# Nanobody edits against a Bacillota TRASH domain-containing protein

Starting nanobody (the first template): QVQLVESGGGSVQPGESLRLSCQASGRLSDIRSVAWYRQAPGKQRELVARINSELITLYGDSAWGRFTISRDNTRNTVYLQMTSLNVEDTAVYYCNGRKKLSPDSEFFRPYWGRGTQVTVSS
Target, a TRASH domain-containing protein from Bacillota: MKLQEVDSSTSYHSGYGAGSGEVIREEYKCPCGNGKVIYEKDDIPGFKETNIYSTCKECDEKFEFGRGTAKEKK

Co-folded model of the target and the binder:
Amino acid sequence: MKLQEVDSSTSYHSGYGAGSGEVIREEYKCPCGNGKVIYEKDDIPGFKETNIYSTCKECDEKFEFGRGTAKEKK
Amino acid sequence: QVQLVESGGGSVQPGESLRLSCQASGRLSDIRSVAWYRQAPGKQRELVARINSELITLYGDSAWGRFTISRDNTRNTVYLQMTSLNVEDTAVYYCNGRKKLSPDSEFFRPYWGRGTQVTVSS
Repeated sequence: MKLQEVDSSTSYHSGYGAGSGEVIREEYKCPCGNGKVIYEKDDIPGFKETNIYSTCKECDEKFEFGRGTAKEKK
Repeated sequence: QVQLVESGGGSVQPGESLRLSCQASGRLSDIRSVAWYRQAPGKQRELVARINSELITLYGDSAWGRFTISRDNTRNTVYLQMTSLNVEDTAVYYCNGRKKLSPDSEFFRPYWGRGTQVTVSS
């Protein structure tokens, strides 16, 4: 299913050590509507993790999330 | 699933040093990167330092030159050595770890500790 985007931002991280980069953050309404799904992509040398999670524990347990998408686990 | 427990906080005077520890309940080697953040009253949480599994480090503006992050996978612990502390370093310091959702996932999930208080006052 496709999730409704409710906010997005890009922030710059001035790095000391590994170097500077950007963090892209997108917030979506979770499937139950009571929380958010957070997509956060780090584009910083040595720290290029893409995080995804829900602030709603029930949705976090029921669904697998992608960038703006959710699929029921099973 | 992953628990992170901070310790080593306390009260010190300006110019003194303090070492924080973050101990993981599981294998620290399963955690891609670990970070220290801090939040002072009335301020937003800010990055202090990060260290990845290859021991590459990154520092925030307020920490550069004074703080050192290190990682010991055999003790399941990440450290933050703080020197030349001043009143503006007073905050709750949080440990953050990022672990893959599953072995075949491209995505990570953050885990946070409960924080440890550092107070710098004369």

Every structure and binding outcome on this page was computed; nothing was measured at the bench.

The modelled site combined a glycine-rich target loop (Gly15 to Ala18), a patch around Asp42, Ile44, Phe47 and Glu49, and an exposed strand from Thr50 to Ser54, with Asp60 and Phe65 nearby. In the starting design, CDR2 lay along the loop and Phe47, while CDR3 ran beside the strand, its Phe108 pairing backbone to backbone with Thr50 and Ile52. Each variant below was built on the template, the best-ranked design at that point.

## 1. Tyr59, Leu101 and Pro110

This variant put tryptophan in place of Tyr59, histidine in place of Leu101 and isoleucine in place of Pro110. In CDR2, Tyr59 paired with the target's Tyr16 through the backbone and stacked against it. In CDR3, Leu101 came only loosely near Ile52, and Pro110 rested on Tyr53.

The variant was much less likely to bind, by the model, so the template stayed. No reliable pose emerged, leaving no new contacts to read; the wider tryptophan may have crowded the loop.

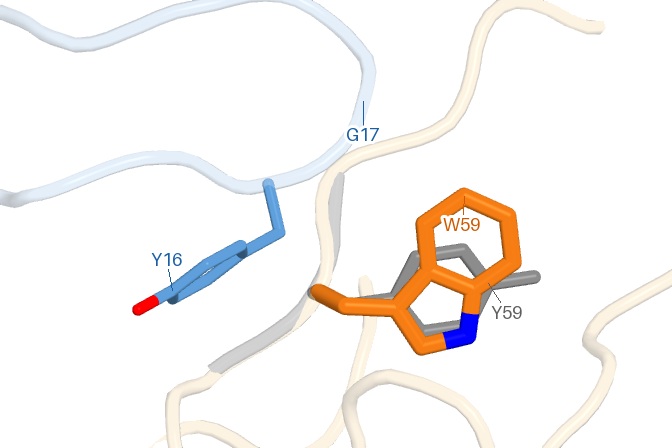
Tryptophan (orange) in place of Tyr59 (gray), laid onto the earlier design's pose, with target Tyr16 and Gly17 in blue. The close-ups each come from a single predicted structure, whose polar contacts are dashed; some don't hold up in repeat predictions, and the text doesn't count them.

## 2. Arg32, Thr57 and Pro110

The edits were histidine in place of Arg32 (CDR1), isoleucine in place of Thr57 (CDR2) and methionine in place of Pro110 (CDR3). Arg32 lay against target Glu49, Thr57 shared a backbone pairing with Ala18, and Pro110 touched Tyr53.

The predicted effect was strongly negative, and the template was kept. The complex could not be placed with confidence. Losing Arg32's full positive charge beside Glu49 may have contributed, but the three edits cannot be separated.

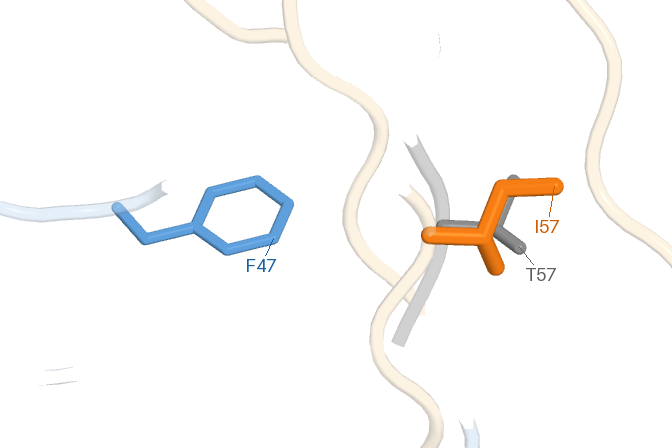
Isoleucine in place of Thr57, with target Phe47.

## 3. Ser33, Leu58, Arg98 and Pro110

Here proline replaced Ser33, phenylalanine Leu58, asparagine Arg98 and leucine Pro110. Ser33 touched target Phe47 and hydrogen-bonded to Glu49. Leu58 filled a greasy spot between the loop, Ile44 and Phe47. Arg98 formed salt bridges with Glu40, Asp42 and Glu49, and Pro110 met Tyr53.

The variant ranked worse, and the template did not change. The binder shifted. Asn98 now hydrogen-bonded to Asn51 and the backbone of Ile52, and Leu110 reached Ile52, Tyr53 and Phe65, but Pro33 kept only packing on Glu49. The likely cost was charge pairing, since neutral asparagine cannot form Arg98's salt bridges.

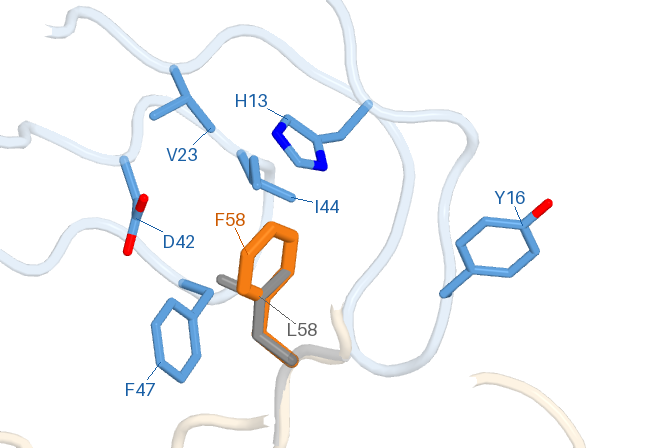
Phenylalanine in place of Leu58, the old binder laid onto the new pose, with target His13, Tyr16, Val23, Asp42, Ile44 and Phe47.

## 4. Thr57, Tyr59, Arg98 and Pro110

Arginine took the place of Thr57, tryptophan of Tyr59, lysine of Arg98 and leucine of Pro110. The old residues held, in turn, the Ala18 backbone pairing, the Tyr16 contact, the acidic cluster and Tyr53.

Binding was predicted to weaken greatly, and the template remained. No trustworthy pose came out. Lysine preserved the positive charge at 98, so charge loss there is an unlikely explanation; the contacts settle nothing further.

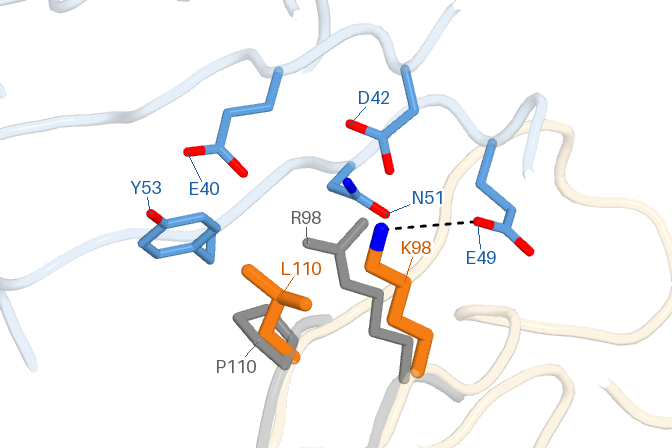
Lysine in place of Arg98 and leucine in place of Pro110, with target Glu40, Asp42, Glu49, Asn51 and Tyr53.

## 5. Arg50, Ile56, Tyr59 and Glu106

This variant carried valine in place of Arg50, phenylalanine in place of Ile56, methionine in place of Tyr59 and tyrosine in place of Glu106. Arg50 bridged target Asp42 and Glu49 and lay on Phe47; Ile56 touched Ala18; Tyr59 held Tyr16; Glu106 sat loosely near Thr50.

The modelled interaction got weaker, and the template stood. The new side chains had no dependable position. Valine carries no charge to answer Asp42 and Glu49, a plausible part of the loss.

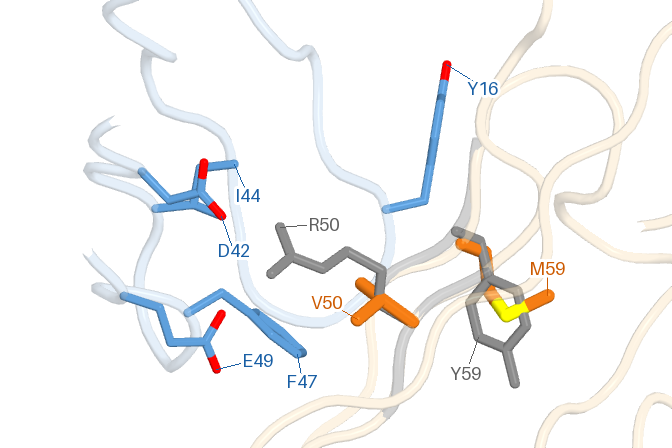
Valine in place of Arg50 and methionine in place of Tyr59, laid onto the earlier design's pose, with target Tyr16, Asp42, Ile44, Phe47 and Glu49.

## 6. Arg32, Thr57 and Arg98

Glutamate replaced Arg32, which packed on target Glu49. Tryptophan replaced Thr57, known here only for its backbone pairing with Ala18. Asparagine replaced Arg98 and its salt bridges to Glu40, Asp42 and Glu49.

This variant ranked better and became the template, with all three edits carried forward. Trp57 kept the Ala18 pairing and added packing on Gly17, while Asn98 hydrogen-bonded to Glu49. Glu32 sat near Glu49 despite the like charge. Trp57's broad aromatic surface probably suited the flat glycine loop, though no edit was tested alone.

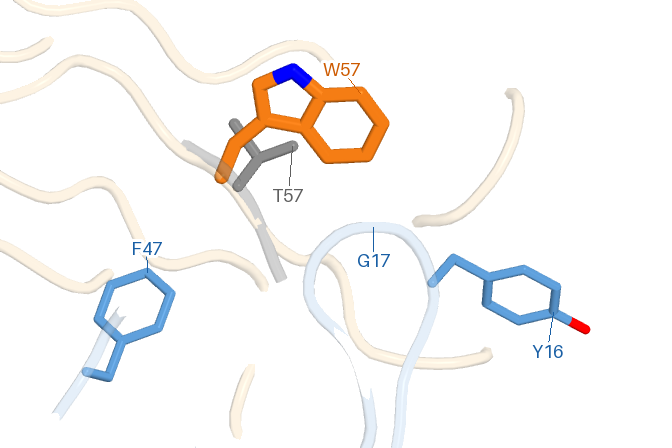
Tryptophan in place of Thr57, with target Tyr16, Gly17 and Phe47.

## 7. Ile31, Ser33, Leu101 and Phe107

The edits were phenylalanine in place of Ile31, threonine in place of Ser33, arginine in place of Leu101 and isoleucine in place of Phe107. Ile31 had no steady target contact. Ser33 met Phe47 and Glu49, Leu101 was only near Ile52, and Phe107 packed on Thr50, Ile52 and Gly66.

The model predicted stronger binding, and all four edits entered the template. Arg101 formed a salt bridge with target Glu64 and hydrogen-bonded to the backbone of Phe65. Thr33 kept its side-chain contacts and gained a backbone hydrogen bond to Glu49; Ile107 still covered Thr50 and Ile52. Arg101's new charge pairing is a likely contributor, even though Arg50 lost its salt bridges.

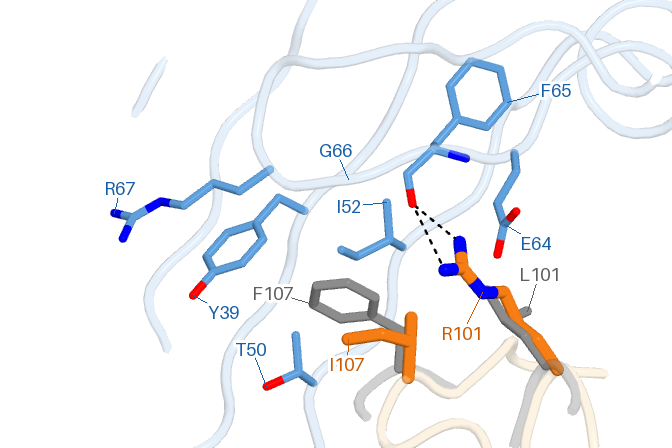
Isoleucine in place of Phe107 and arginine in place of Leu101, with target Tyr39, Thr50, Ile52, Glu64, Phe65, Gly66 and Arg67.

## 8. Glu32, Tyr59 and Arg101

Phenylalanine went in at both Glu32 and Tyr59, and histidine in place of Arg101. Glu32 lay against target Glu49, Tyr59 paired with Tyr16 through the backbone, and Arg101 held Glu64 and the backbone of Phe65.

By the model, this variant was far less likely to bind; the template was unchanged. Phe32 still packed on Glu49 and Phe59 kept its backbone pairing, but His101 had no lasting target contact. The shorter side chain, at most weakly charged, probably could not replace arginine's reach.

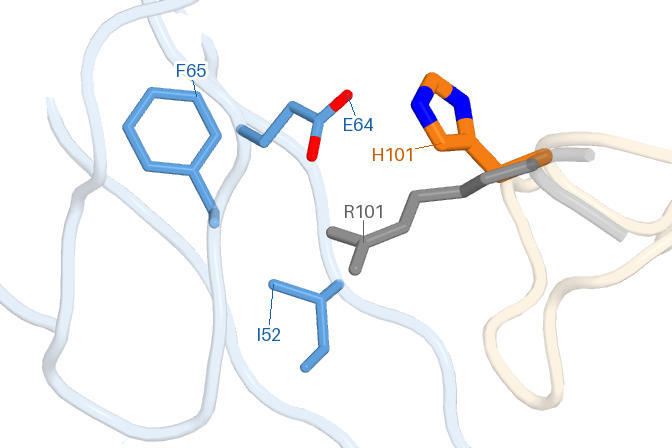
Histidine in place of Arg101, with target Ile52, Glu64 and Phe65.

## 9. Ile51, Arg101 and Phe108

Valine replaced Ile51, tryptophan Arg101 and threonine Phe108. Ile51 hovered near target Phe47, Arg101 held Glu64 and Phe65, and Phe108 packed on Glu49 and Asn51 while pairing with the strand.

The variant ranked far worse, leaving the template as it was. Trp101 packed on Glu64 and Phe65 without a salt bridge. Thr108 kept the strand pairing and added hydrogen bonds to Asn51 and the backbone of Thr50, but lost the aromatic packing. That lost surface may have mattered more than the added polar contacts.

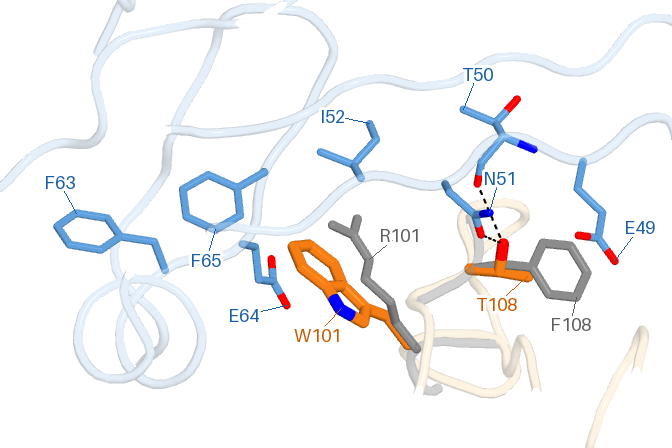
Threonine in place of Phe108 and tryptophan in place of Arg101, with target Glu49, Thr50, Asn51, Ile52, Phe63, Glu64 and Phe65.

## 10. Glu106 and Phe108

Aspartate stood in place of Glu106, which sat loosely by target Thr50, and tyrosine in place of Phe108, which packed on Glu49 and Asn51 and paired with Thr50 and Ile52.

Binding was predicted to strengthen, so both edits joined the template. Asp106 kept the acid and its loose position, and Tyr108 reproduced the old contacts. Those contacts do not explain the gain; tyrosine's added polarity beside Glu49 and Asn51 is one possibility.

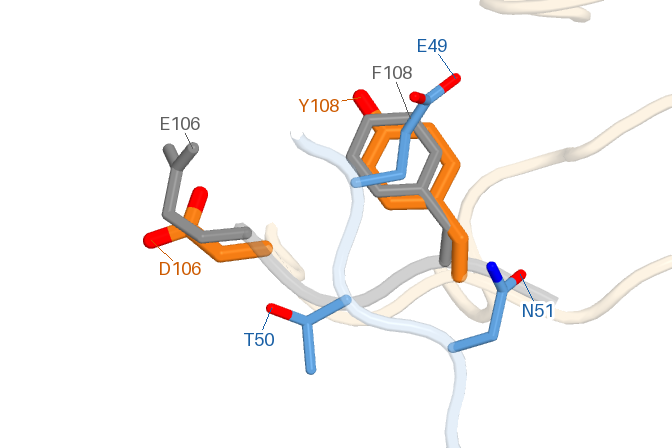
Tyrosine in place of Phe108 and aspartate in place of Glu106, with target Glu49, Thr50 and Asn51.

## 11. Arg50, Ile51 and Ile56

Three CDR2 edits came together: proline in place of Arg50, leucine in place of Ile51 and valine in place of Ile56. In the template, Arg50 packed on target Phe47, while Ile51 and Ile56 made only light contact around Phe47 and Ala18.

The predicted effect was heavily negative, and the template held. No convincing pose was found. Proline's rigid ring may have disturbed the CDR2 backbone.

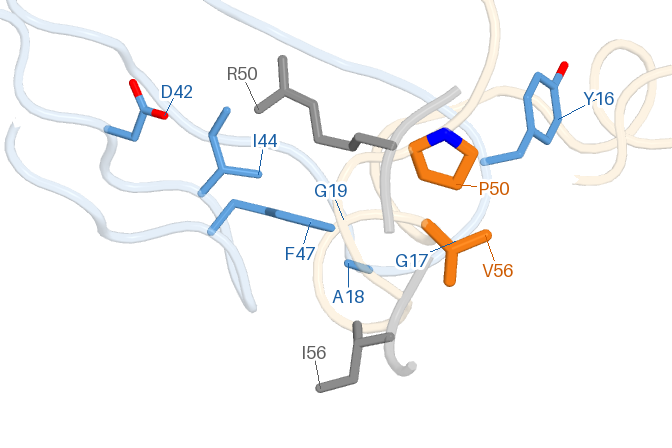
Proline in place of Arg50 and valine in place of Ile56, laid onto the earlier design's pose, with target Tyr16, Gly17, Ala18, Gly19, Asp42, Ile44 and Phe47.

## 12. Ile51, Arg101 and Arg109

The edits were leucine in place of Ile51, histidine in place of Arg101 and phenylalanine in place of Arg109. Ile51 lay near target Phe47. In this template Arg101 bridged Asp60, hydrogen-bonded to the backbones of Ile52 and Asp60, and packed on Phe65. Arg109 also bridged Asp60, besides touching Tyr53.

The modelled interaction became much weaker, and the template was retained. The binder's placement was unreliable. Removing two arginines beside Asp60 probably stripped away favorable charge pairing.

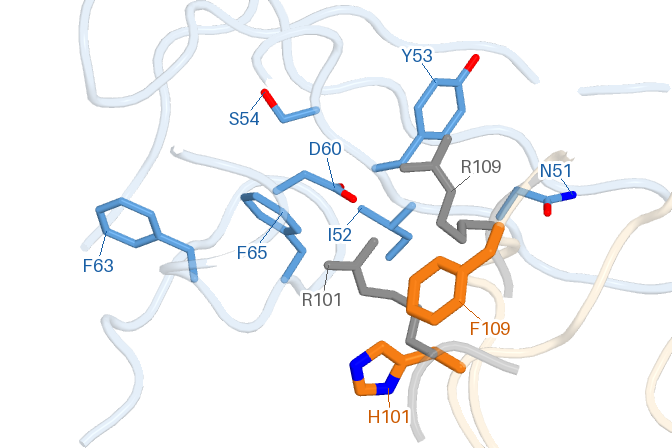
Phenylalanine in place of Arg109 and histidine in place of Arg101, laid onto the earlier design's pose, with target Asn51, Ile52, Tyr53, Ser54, Asp60, Phe63 and Phe65.

## 13. Arg101 and Tyr108

Tryptophan replaced Arg101, the partner of target Asp60, and asparagine replaced Tyr108, which packed on Glu49 and Asn51 beside the strand.

It ranked far worse, and the template persisted. The model settled on no clear pose. Tryptophan offers no positive charge and asparagine no aromatic face, so either loss could have contributed.

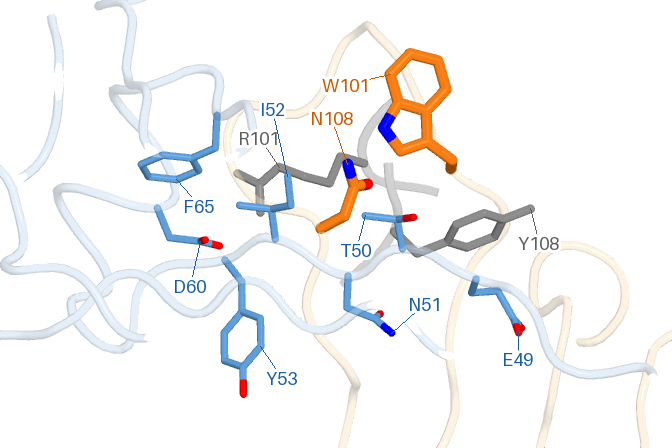
Tryptophan in place of Arg101 and asparagine in place of Tyr108, laid onto the earlier design's pose, with target Glu49, Thr50, Asn51, Ile52, Tyr53, Asp60 and Phe65.

## 14. Trp57, Arg101 and Pro110

Threonine returned in place of Trp57, leucine in place of Arg101, and alanine took the place of Pro110. Trp57 packed on target Tyr16 and Gly17, Arg101 held Asp60, and Pro110 touched Asn51 and Tyr53.

Predicted binding fell sharply; the template survived. The binder moved. Thr57 kept only the Ala18 pairing, Leu101 packed on Glu64, and Ala110 retained Tyr53 alone. Smaller or uncharged side chains gave up both aromatic cover and the salt bridge, a likely combined cost.

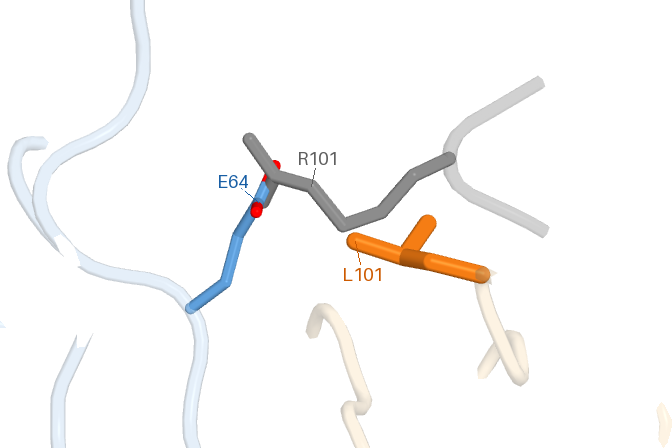
Leucine in place of Arg101, the old binder laid onto the new pose, with target Glu64.

## 15. Glu32, Thr33, Asn52 and Tyr59

Aspartate replaced Glu32, proline Thr33, threonine Asn52 and glutamate Tyr59. Glu32 and Thr33 met target Glu49, with Thr33 also on Phe47. Asn52 hydrogen-bonded to the backbone of Gly46, and Tyr59 paired with Tyr16.

The model made this variant far less likely to bind, and the template stayed put. No firm pose resulted. Proline has no side-chain hydroxyl to hydrogen-bond with Glu49, which may account for part of the drop.

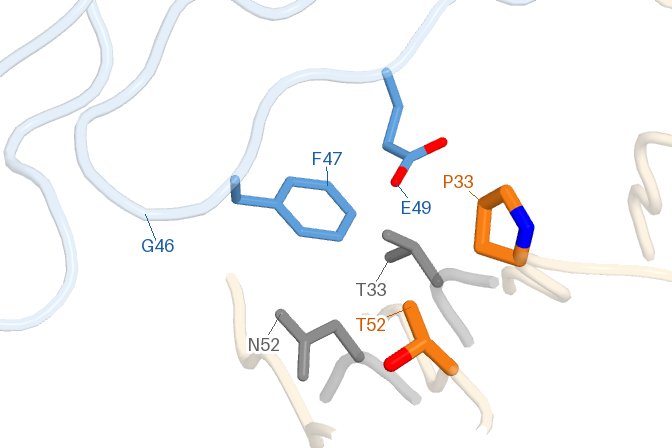
Proline in place of Thr33 and threonine in place of Asn52, with target Gly46, Phe47 and Glu49.

## 16. Ile56, Trp57, Arg101 and Ile107

The edits were leucine in place of Ile56, isoleucine in place of Trp57, proline in place of Arg101 and valine in place of Ile107. Ile56 lightly touched target Ala18 and Phe47, Trp57 covered Tyr16 and Gly17, Arg101 bridged Asp60, and Ile107 packed on Thr50 and Ile52.

Binding was predicted to weaken severely, so the template was not replaced. The pose shifted: Leu56 packed on Phe47 and Val107 on Glu64 and Phe65, while Ile57 kept just the backbone pairing. Pro101 was merely near Glu64, and its lack of charge probably hurt.

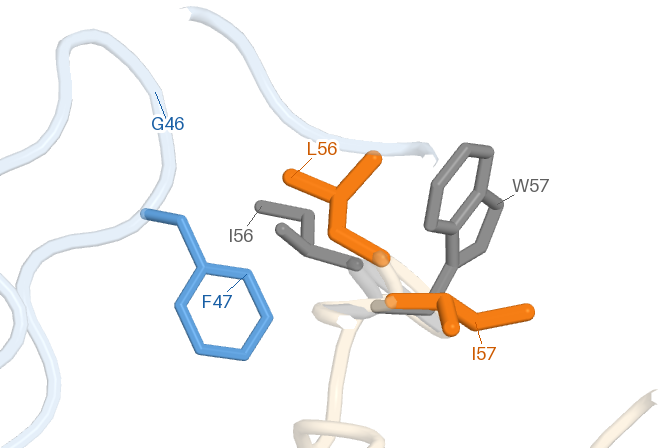
Isoleucine in place of Trp57 and leucine in place of Ile56, the old binder laid onto the new pose, with target Gly46 and Phe47.

## 17. Glu32, Asn98, Arg101 and Ile107

Glutamine replaced Glu32, arginine Asn98, proline Arg101 and tyrosine Ile107. Glu32 packed on target Glu49, Asn98 sat loosely by Glu49 and Asn51, Arg101 held Asp60, and Ile107 covered Thr50 and Ile52.

The variant ranked far worse, and the template was kept. Gln32 hydrogen-bonded to Glu49, Arg98 formed a salt bridge with it, and Tyr107 spread from Glu64 to Lys71. Yet the binder had shifted, and Pro101 could not supply the charge that had paired with Asp60, a likely part of the loss.

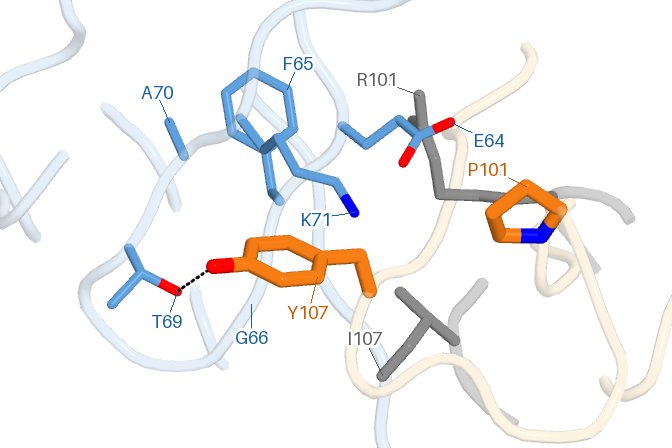
Tyrosine in place of Ile107 and proline in place of Arg101, the old binder laid onto the new pose, with target Glu64, Phe65, Gly66, Thr69, Ala70 and Lys71.

## The final design

The best-ranked design was the variant with Asp106 and Tyr108, which also carried Phe31, Glu32, Thr33, Trp57, Asn98, Arg101 and Ile107 from earlier steps. It was predicted to bind far better than the starting nanobody.

Final nanobody: QVQLVESGGGSVQPGESLRLSCQASGRLSDFETVAWYRQAPGKQRELVARINSELIWLYGDSAWGRFTISRDNTRNTVYLQMTSLNVEDTAVYYCNGNKKRSPDSDIYRPYWGRGTQVTVSS

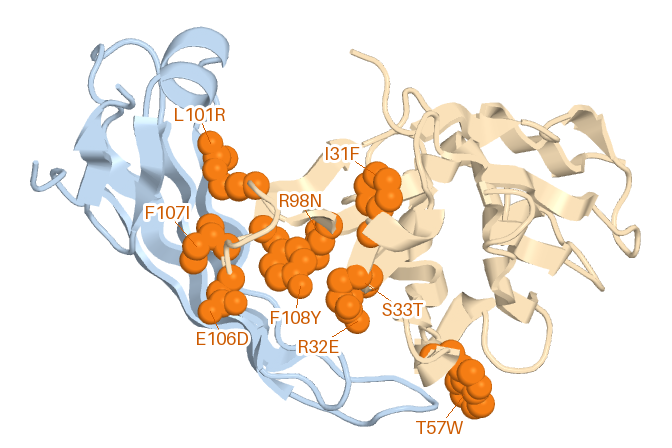
The whole final complex, target pale blue and binder pale orange, with side chains that differ from the start as orange spheres.

## What this target wants from a binder

The predictions favor a positive, long side chain at 101: arginine arrived in an improved variant, and every set replacing it with histidine, tryptophan, leucine or proline ranked far worse. Arg109 shares Asp60, and its one replacement, phenylalanine, also came in a losing set.

At 108, they favor an aromatic residue against Glu49 and Asn51; threonine and asparagine appeared only in losing variants. At 57, tryptophan covers the glycine loop, whereas threonine, isoleucine and arginine fared poorly in the sets that introduced them. A small hydroxyl residue at 33 suits Phe47 and Glu49, and proline there is best avoided. Isoleucine at 107 fits Thr50 and Ile52.

The predictions also favor leaving Arg50, Asn52, Leu58, Tyr59 and Pro110 alone, since no edit to them appeared in an improved variant. These edits always came in groups, so the evidence for any single position is suggestive. Glu32 and Asn98 are less certain still: they arrived together with Trp57, and their own share of the gain is unknown.